Mutating a minibinder against an Oscillospiraceae transcriptional repressor

The target is a transcriptional repressor from an Oscillospiraceae bacterium.

Target sequence: MKQKRNTFQRKTVFETVGELLGHPTANQVYLKAREKCPNISRGTVYRNLNVLSDDKRINRIKVPGIVRYDSKLEPHYHFICTACHEVSDVPIPYQSQLNDRLAKDTGFKVNLHRTVFEGICEKCREE

Starting binder sequence: RPRGFSRRINRIERRARRLRNRDNLAPLRAIMQEAEQAAMDFYAYLDDDDVDDDEVRRLARQLSRILDEAEDIIRRLRRRRRRRRRRQ

Here is the predicted structure of the unmutated complex.
């Protein structure tokens, strides 16, 4: 009984992250998840975001300010607008050769790098 | 007051997202990070099967103080925007 309820709630949270465009905050996931499951608690949503992130089914995006969530698992880059706080995917392909160069120069095993570009988005530049 | 916190968190994040003053947003970013962490601590503990009432009260007071500060920062930034608009 408990296991079935937990599985449904985790599935709801997972689907909600995938449905939200714009890399949602934990609070935005909670608000959207309540549309599907009006009785879901904030604690349940937050716990499941942590479980899904730890299980690598979603990613946490470390940006200035509040953490954002991303259903795209392949390594890629993000941009944050410091005026409107929107987070975007960046069209620059992941530069795995940076990992290779670091490994060659240091002997480290390099698994991943992360990059967040900061600036002013096109919309905010026009305002 | 857990129900009131959820409403305050929703309102704070909504209002914070509307503020577009680049030069004055570092304190807002910092307090929003603190508020997120305090909310996660409180709500994760509250979902525990064996909660200690004193710990719930401690976490609630911590969250309340941080939300108060966030609301105050937002209020001040909104007043500064209105004053600038009136001068133009």
């Amino acid at each position: 009984m408990k296991q079935k309820r937990n599985t449904f709630q985790r599935k709801t949270v997972f689907e909600t992250v995938g449905e939200l465009l714009g890399h949602p905050t934990a609070n935005q996931v909670y608000l959207k998840a309540r549309e599907k499951c009006p009785n879901i608690s904030r604690g349940t949503v937050y716990r499941n975001l942590n479980v899904l992130s730890d299980d690598k089914r979603i990613n946490r995006i470390k940006v200035p300010g509040i953490v954002r969530y991303d259903s795209k698992l392949e390594p890629h880059y993000h941009f944050i607008c410091t005026a409107c706080h929107e987070v975007s995917d960046v069209p620059i392909p992941y530069q795995s050769q940076l990992n290779d160069r670091l490994a060659k120069d240091t002997g480290f095993k390099v698994n991943l790098h992360r990059t967040v570009f900061e600036g002013i988005c096109e919309k905010c530049r026009e305002e | 007051r857990p129900r009131g916190f959820s409403r305050r968190i929703n309102r704070i994040e909504r209002r914070a997202r509307r503020l577009r003053n680049r030069d004055n947003l570092a304190p807002l970013r910092a307090i929003m990070q603190e508020a997120e962490q305090a909310a996660m601590d409180f709500y994760a503990y509250l979902d525990d099967d064996d909660v200690d009432d004193d710990e719930v009260r401690r976490l609630a007071r911590q969250l309340s103080r941080i939300l108060d500060e966030a609301e105050d920062i937002i209020r001040r930034l909104r007043r500064r925007r209105r004053r600038r608009r009136r001068r133009q």

Every structure and binding outcome described here is a computed prediction, and nothing has been measured.

The first candidate changes binder arginine 17 to lysine and arginine 22 to glutamate. By the model, it is about as likely to bind as the starting design, which remains the incumbent. In the first helix, Arg17 only grazes the target, whereas Lys17 forms a salt bridge with target Glu86. Loop residue Glu22 makes no lasting contact, and binder Gln33 loses a hydrogen bond, perhaps offsetting the new bridge.

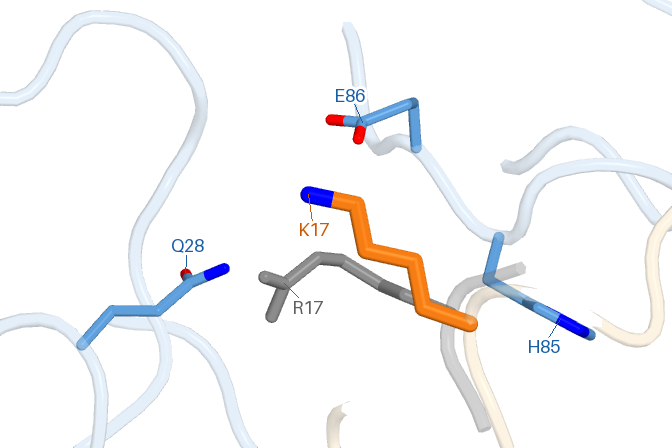
Arginine 17 (gray) to lysine (orange), with target Gln28, His85 and Glu86 in blue. Dashes in these pictures mark polar contacts in a single prediction; the discussion ignores those that don't recur across predictions.

Mutating serine 6 to tyrosine and arginine 17 to leucine, both in the first helix, is expected to give a far weaker binder. No reliable bound arrangement emerges. Binder Ser6 had hydrogen-bonded to target Arg42, and a bulky ring may not fit there, though Leu17 could also be responsible.

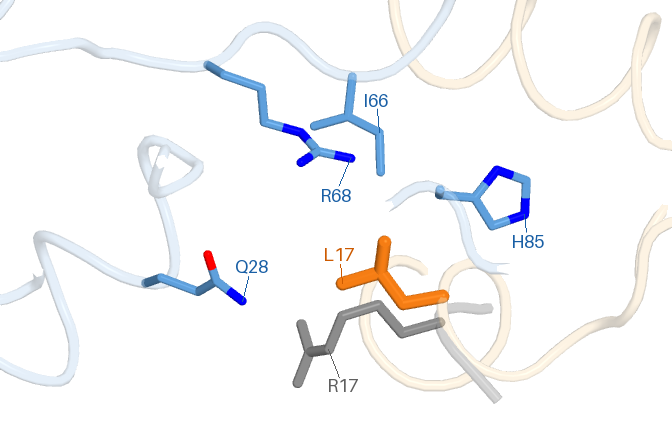
Arginine 17 to leucine, beside target Gln28, Ile66, Arg68 and His85.

With asparagine 10 to threonine and asparagine 21 to glycine, the design is more likely to bind, by the model, and becomes the incumbent. In the first helix, Thr10 keeps the hydrogen bond to target Asn27 but here lacks asparagine's contacts with target Arg42 and Leu31. Loop position 21, previously free, now brushes target Ala83. These contacts do not explain the gain.

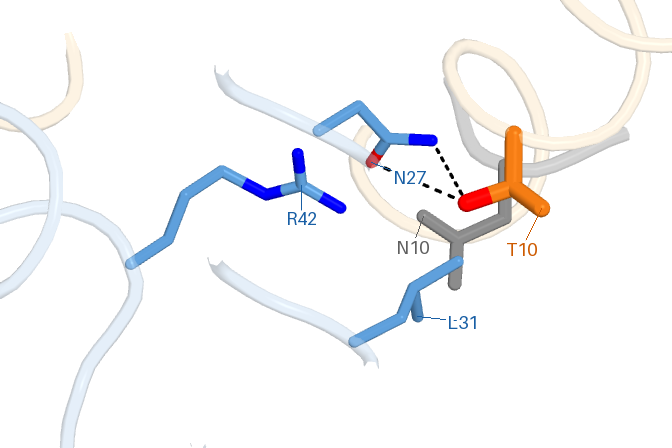
Asparagine 10 to threonine, near target Asn27, Leu31 and Arg42.

Next come serine 6 to arginine and tyrosine 43 to leucine, and the model finds binding far less likely. It cannot place the binder with confidence. In the incumbent, Ser6 hydrogen-bonds to target Arg42, while Tyr43, in the second helix, lies against target Arg42 and Tyr46. Adding a positive charge and removing a ring could both disturb this grip on the arginine.

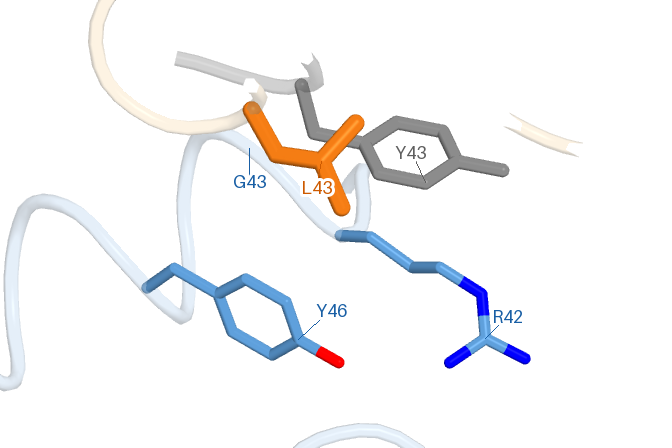
Tyrosine 43 to leucine, with target Arg42, Gly43 and Tyr46.

Returning glycine 21 to asparagine while changing tyrosine 43 to phenylalanine leaves expected binding strength about the same, so the incumbent stays. Binder Asn21 gives up the faint touch on target Ala83. Phe43 still rests on target Arg42, though no longer on Tyr46, which suggests that the binder can spare this hydroxyl.

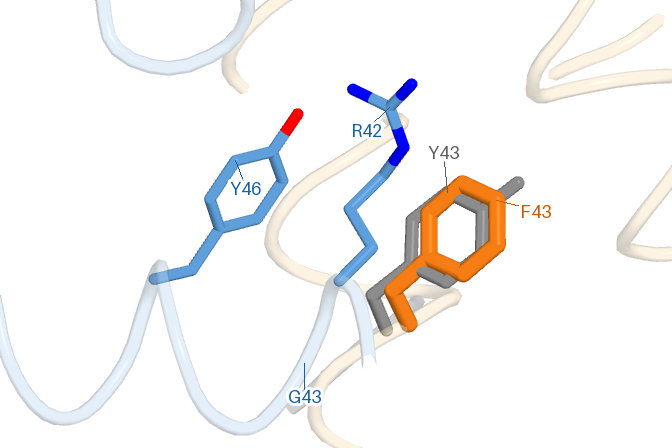
Tyrosine 43 to phenylalanine, with target Arg42, Gly43 and Tyr46.

Pairing arginine 17 to phenylalanine with tyrosine 43 to phenylalanine is expected to make a stronger binder, and both are carried forward. Binder position 17 trades the incumbent's salt bridge with target Glu86 for packing against target Thr25, Ile66 and His85, while Phe43 stays on target Arg42. Covering that patch with a hydrophobic ring plausibly helps, although neither mutation is tested alone.

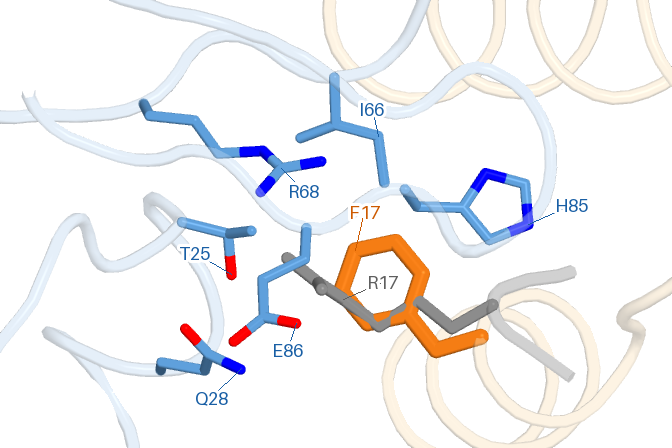
Arginine 17 to phenylalanine, among target Thr25, Ile66, His85 and Glu86.

In the second helix, glutamate 36 to leucine and alanine 39 to proline make binding far less likely, by the model. Leu36 still touches target Ile66 but cannot make glutamate's hydrogen bond to the backbone of target Val67. Pro39, like alanine, only skims target Tyr46, but proline lacks a backbone amide hydrogen and may strain the helix.

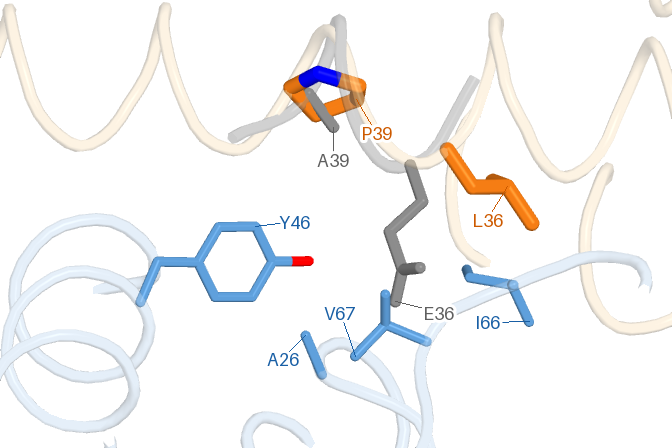
Glutamate 36 to leucine and alanine 39 to proline, with target Ala26, Tyr46, Ile66 and Val67.

A candidate carrying glycine 21 to glutamate and phenylalanine 43 to valine is expected to be a much weaker binder. Its placement is too uncertain to yield contacts. Short, branched valine probably cannot replace the ring on target Arg42, and glutamate may suit the loop near target Ala83 poorly.

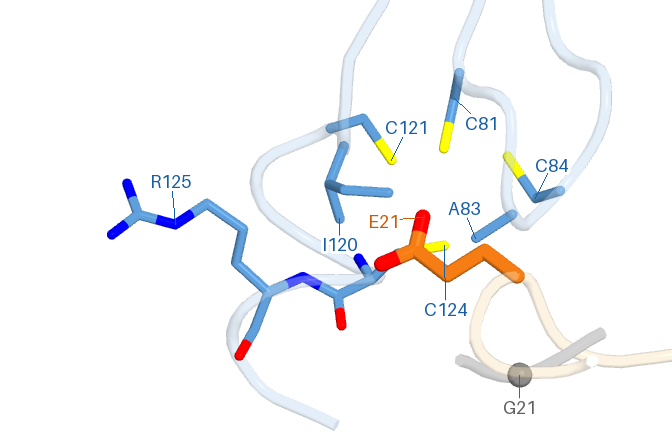
Glycine 21 to glutamate, overlaid on the incumbent's pose, near target Cys81, Ala83, Cys84 and Arg125.

Isoleucine 9 to aspartate, together with aspartate 47 to asparagine, leaves the design far less likely to bind in the model. Binder Ile9 had leaned on target Arg42. Binder Asp47, at the end of the second helix, had hydrogen-bonded to target Ser41 and Thr44 and formed a salt bridge with target Arg47. The binder now sits differently and neither replacement holds a contact, so lost packing, lost charge pairing or both may matter.

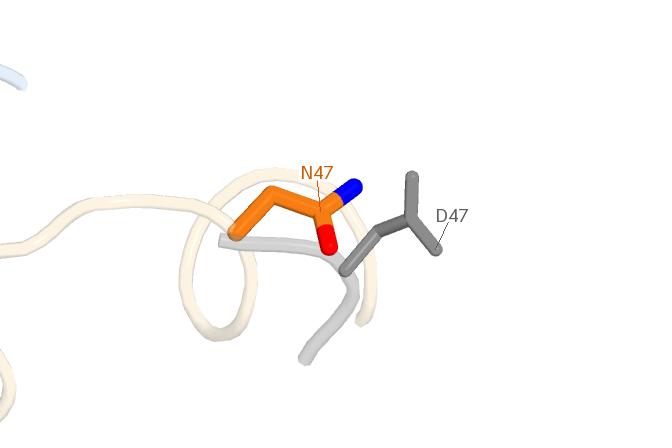
Aspartate 47 to asparagine, with the old binder overlaid on the new pose and no target residue near enough to draw.

A weaker binder is expected from alanine 39 to glutamine plus phenylalanine 43 to lysine. The binder shifts position, losing both Ala39's light touch on target Tyr46 and Phe43's packing on target Arg42. Lysine may be unwelcome beside that positively charged arginine.

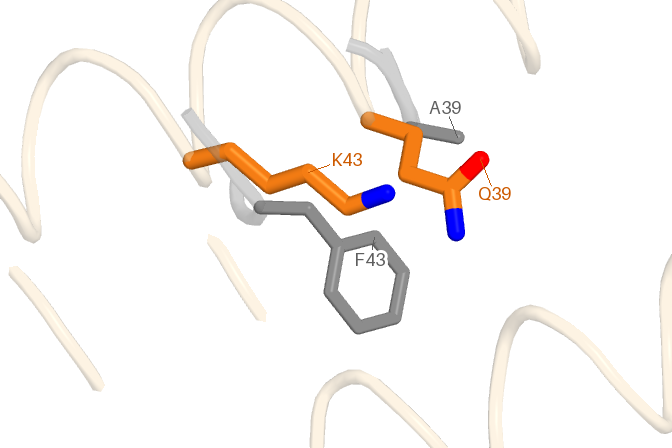
Phenylalanine 43 to lysine and alanine 39 to glutamine, with the old binder overlaid on the new pose and no target residue in drawing range.

Changing leucine 25 to alanine and phenylalanine 43 to leucine makes binding much less likely, by the model. Loop residue 25 loses its glancing contacts with target Thr82, Ala83 and His85. Leu43 still meets target Arg42, but binder Thr10 and Glu13 lose their hydrogen bonds to target Asn27 and Thr25, respectively. The cost may thus lie partly away from the mutated sites.

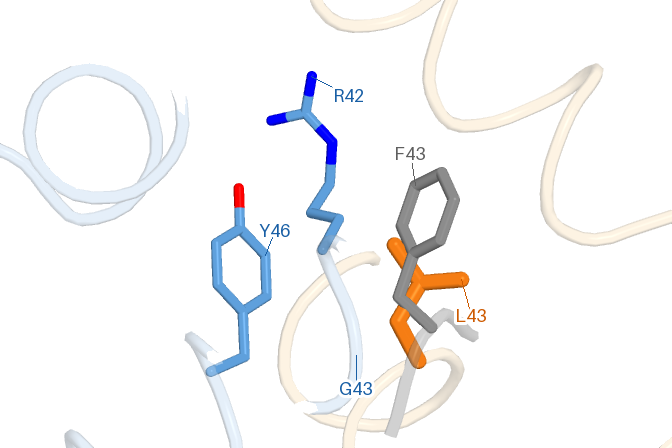
Phenylalanine 43 to leucine, beside target Arg42, Gly43 and Tyr46.

The candidate with serine 6 to alanine and glutamate 36 to glutamine is expected to bind more weakly. Gln36 keeps glutamate's contacts and adds a hydrogen bond to the backbone of target Ala26. However, binder positions 6 and 10 both stop hydrogen-bonding to target Arg42, which may outweigh that addition.

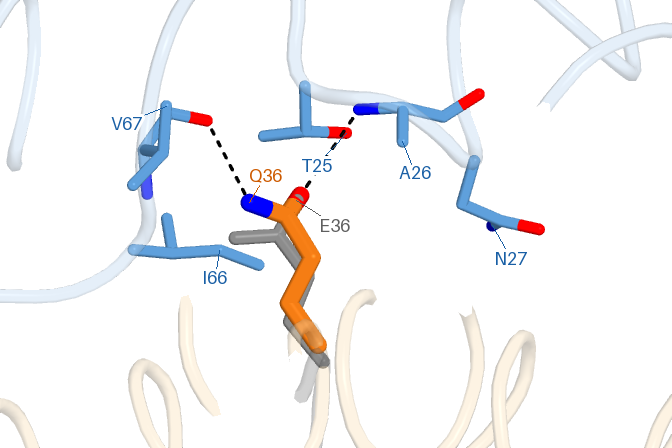
Glutamate 36 to glutamine, near target Ala26, Ile66 and Val67.

When isoleucine 9 goes to tryptophan and aspartate 47 to leucine, the model makes binding far less likely. It offers no dependable structure of the complex. Leucine cannot reproduce aspartate's polar bonds with target Ser41, Thr44 and Arg47, and tryptophan may be too large for isoleucine's place against target Arg42.

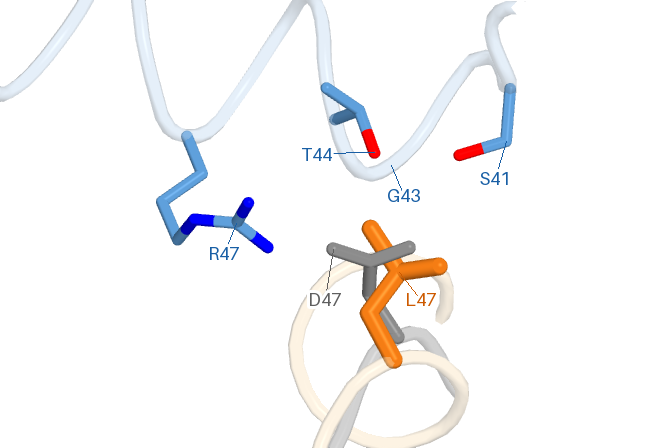
Aspartate 47 to leucine, overlaid on the incumbent's pose, with target Ser41, Gly43, Thr44 and Arg47.

Leucine 25 to proline and methionine 32 to phenylalanine are expected to produce a far weaker binder. In the second helix, Phe32 contacts target Ile66 as methionine did, while Pro25 loses leucine's slight contacts. Binder Glu13 and Asn24 even gain hydrogen bonds, so the contacts do not account for so large a drop.

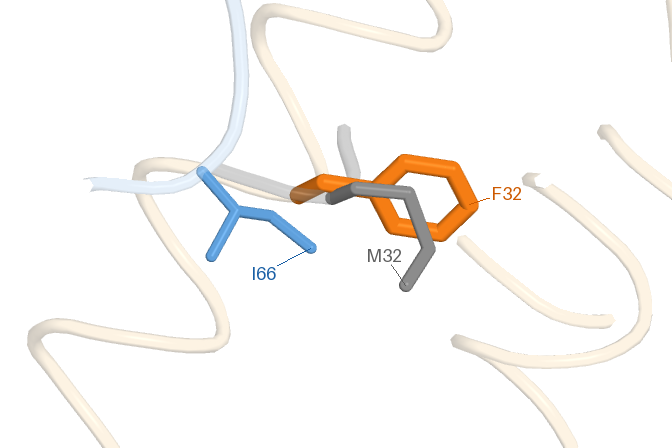
Methionine 32 to phenylalanine, next to target Ile66.

Combining phenylalanine 17 to tyrosine with phenylalanine 43 to serine gives a candidate far less likely to bind, by the model. No trustworthy placement is found. Serine is probably too small to cover target Arg42, and tyrosine adds a polar group to the ring that lay against target Thr25, Ile66 and His85.

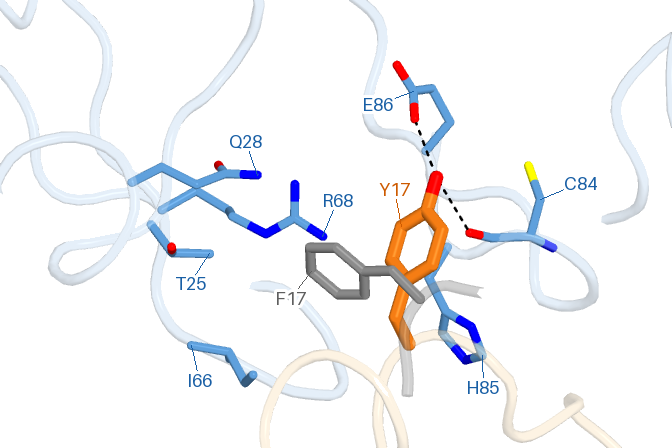
Phenylalanine 17 to tyrosine, among target Thr25, Ile66, Arg68 and His85.

Arginine 3 to glutamate and aspartate 47 to glutamate yield an expected stronger binder, which becomes the incumbent. Binder Glu47 keeps the hydrogen bonds to target Ser41 and Thr44 and lies along target Gly43, Thr44 and Arg47, though without aspartate's salt bridge. Its extra length may improve the fit. Position 3, in the first helix, has no persistent contact before or after, but its charge reversal could also contribute.

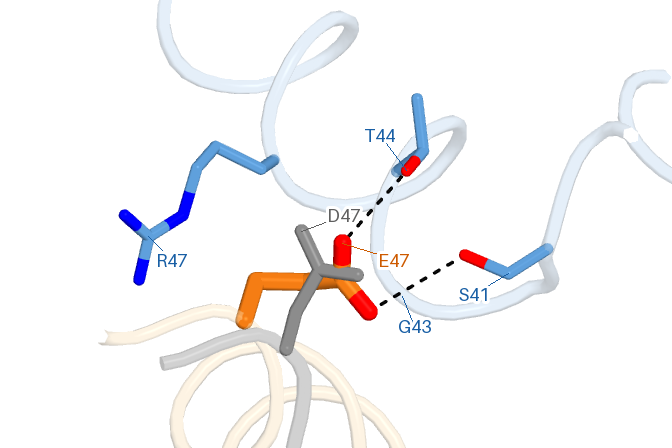
Aspartate 47 to glutamate, with target Ser41, Gly43, Thr44 and Arg47.

With phenylalanine 17 to tyrosine and arginine 29 to histidine, binding is less likely, by the model. Tyr17 gains a hydrogen bond to target Arg68 and stays against His85, but lets go of target Thr25 and Ile66. In the second helix, His29 retains target Pro64 and Gly65 but loses arginine's packing and hydrogen bond with target Thr82. Either loss could explain the decline.

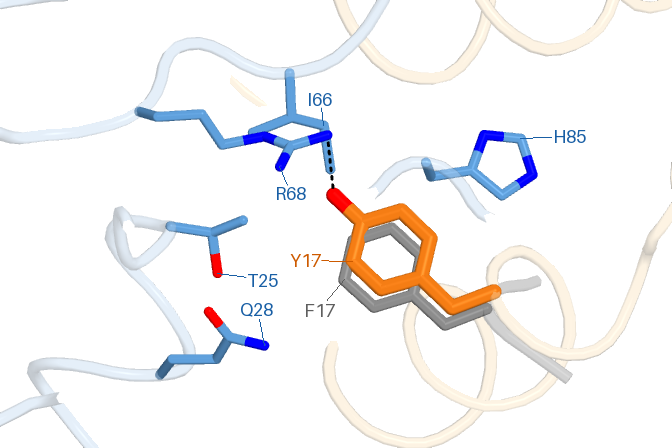
Phenylalanine 17 to tyrosine, beside target Thr25, Gln28, Ile66, Arg68 and His85.

The best design overall carries arginine 3 to glutamate, asparagine 10 to threonine, arginine 17 to phenylalanine, asparagine 21 to glycine, tyrosine 43 to phenylalanine and aspartate 47 to glutamate. It is expected to be a far stronger binder than the start, and its interface is predicted with confidence.

Final binder sequence: RPEGFSRRITRIERRAFRLRGRDNLAPLRAIMQEAEQAAMDFFAYLEDDDVDDDEVRRLARQLSRILDEAEDIIRRLRRRRRRRRRRQ

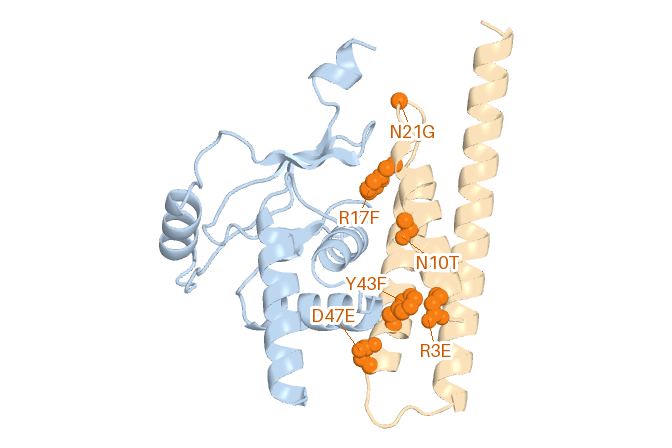
The final complex, with the target pale blue, the binder pale orange and side chains that differ from the start as orange spheres.

Because the mutations come in pairs, preferences at single positions are inferences. The predictions favor surrounding target Arg42 with small hydrogen-bonding side chains at binder positions 6 and 10, isoleucine at 9 and an aromatic ring at 43. They favor phenylalanine at binder position 17, against target Thr25, Ile66 and His85, and an acidic residue at 47, glutamate in the best design, for target Ser41 and Thr44. Along target Pro64 to Val67, they favor keeping the binder's long Arg29, hydrophobic Met32 and hydrogen-bonding Glu36. The binder changes they disfavor are nonaromatic residues at 43, neutral ones at 47, replacements for Ser6, Ile9 or Leu25, and proline within the second helix.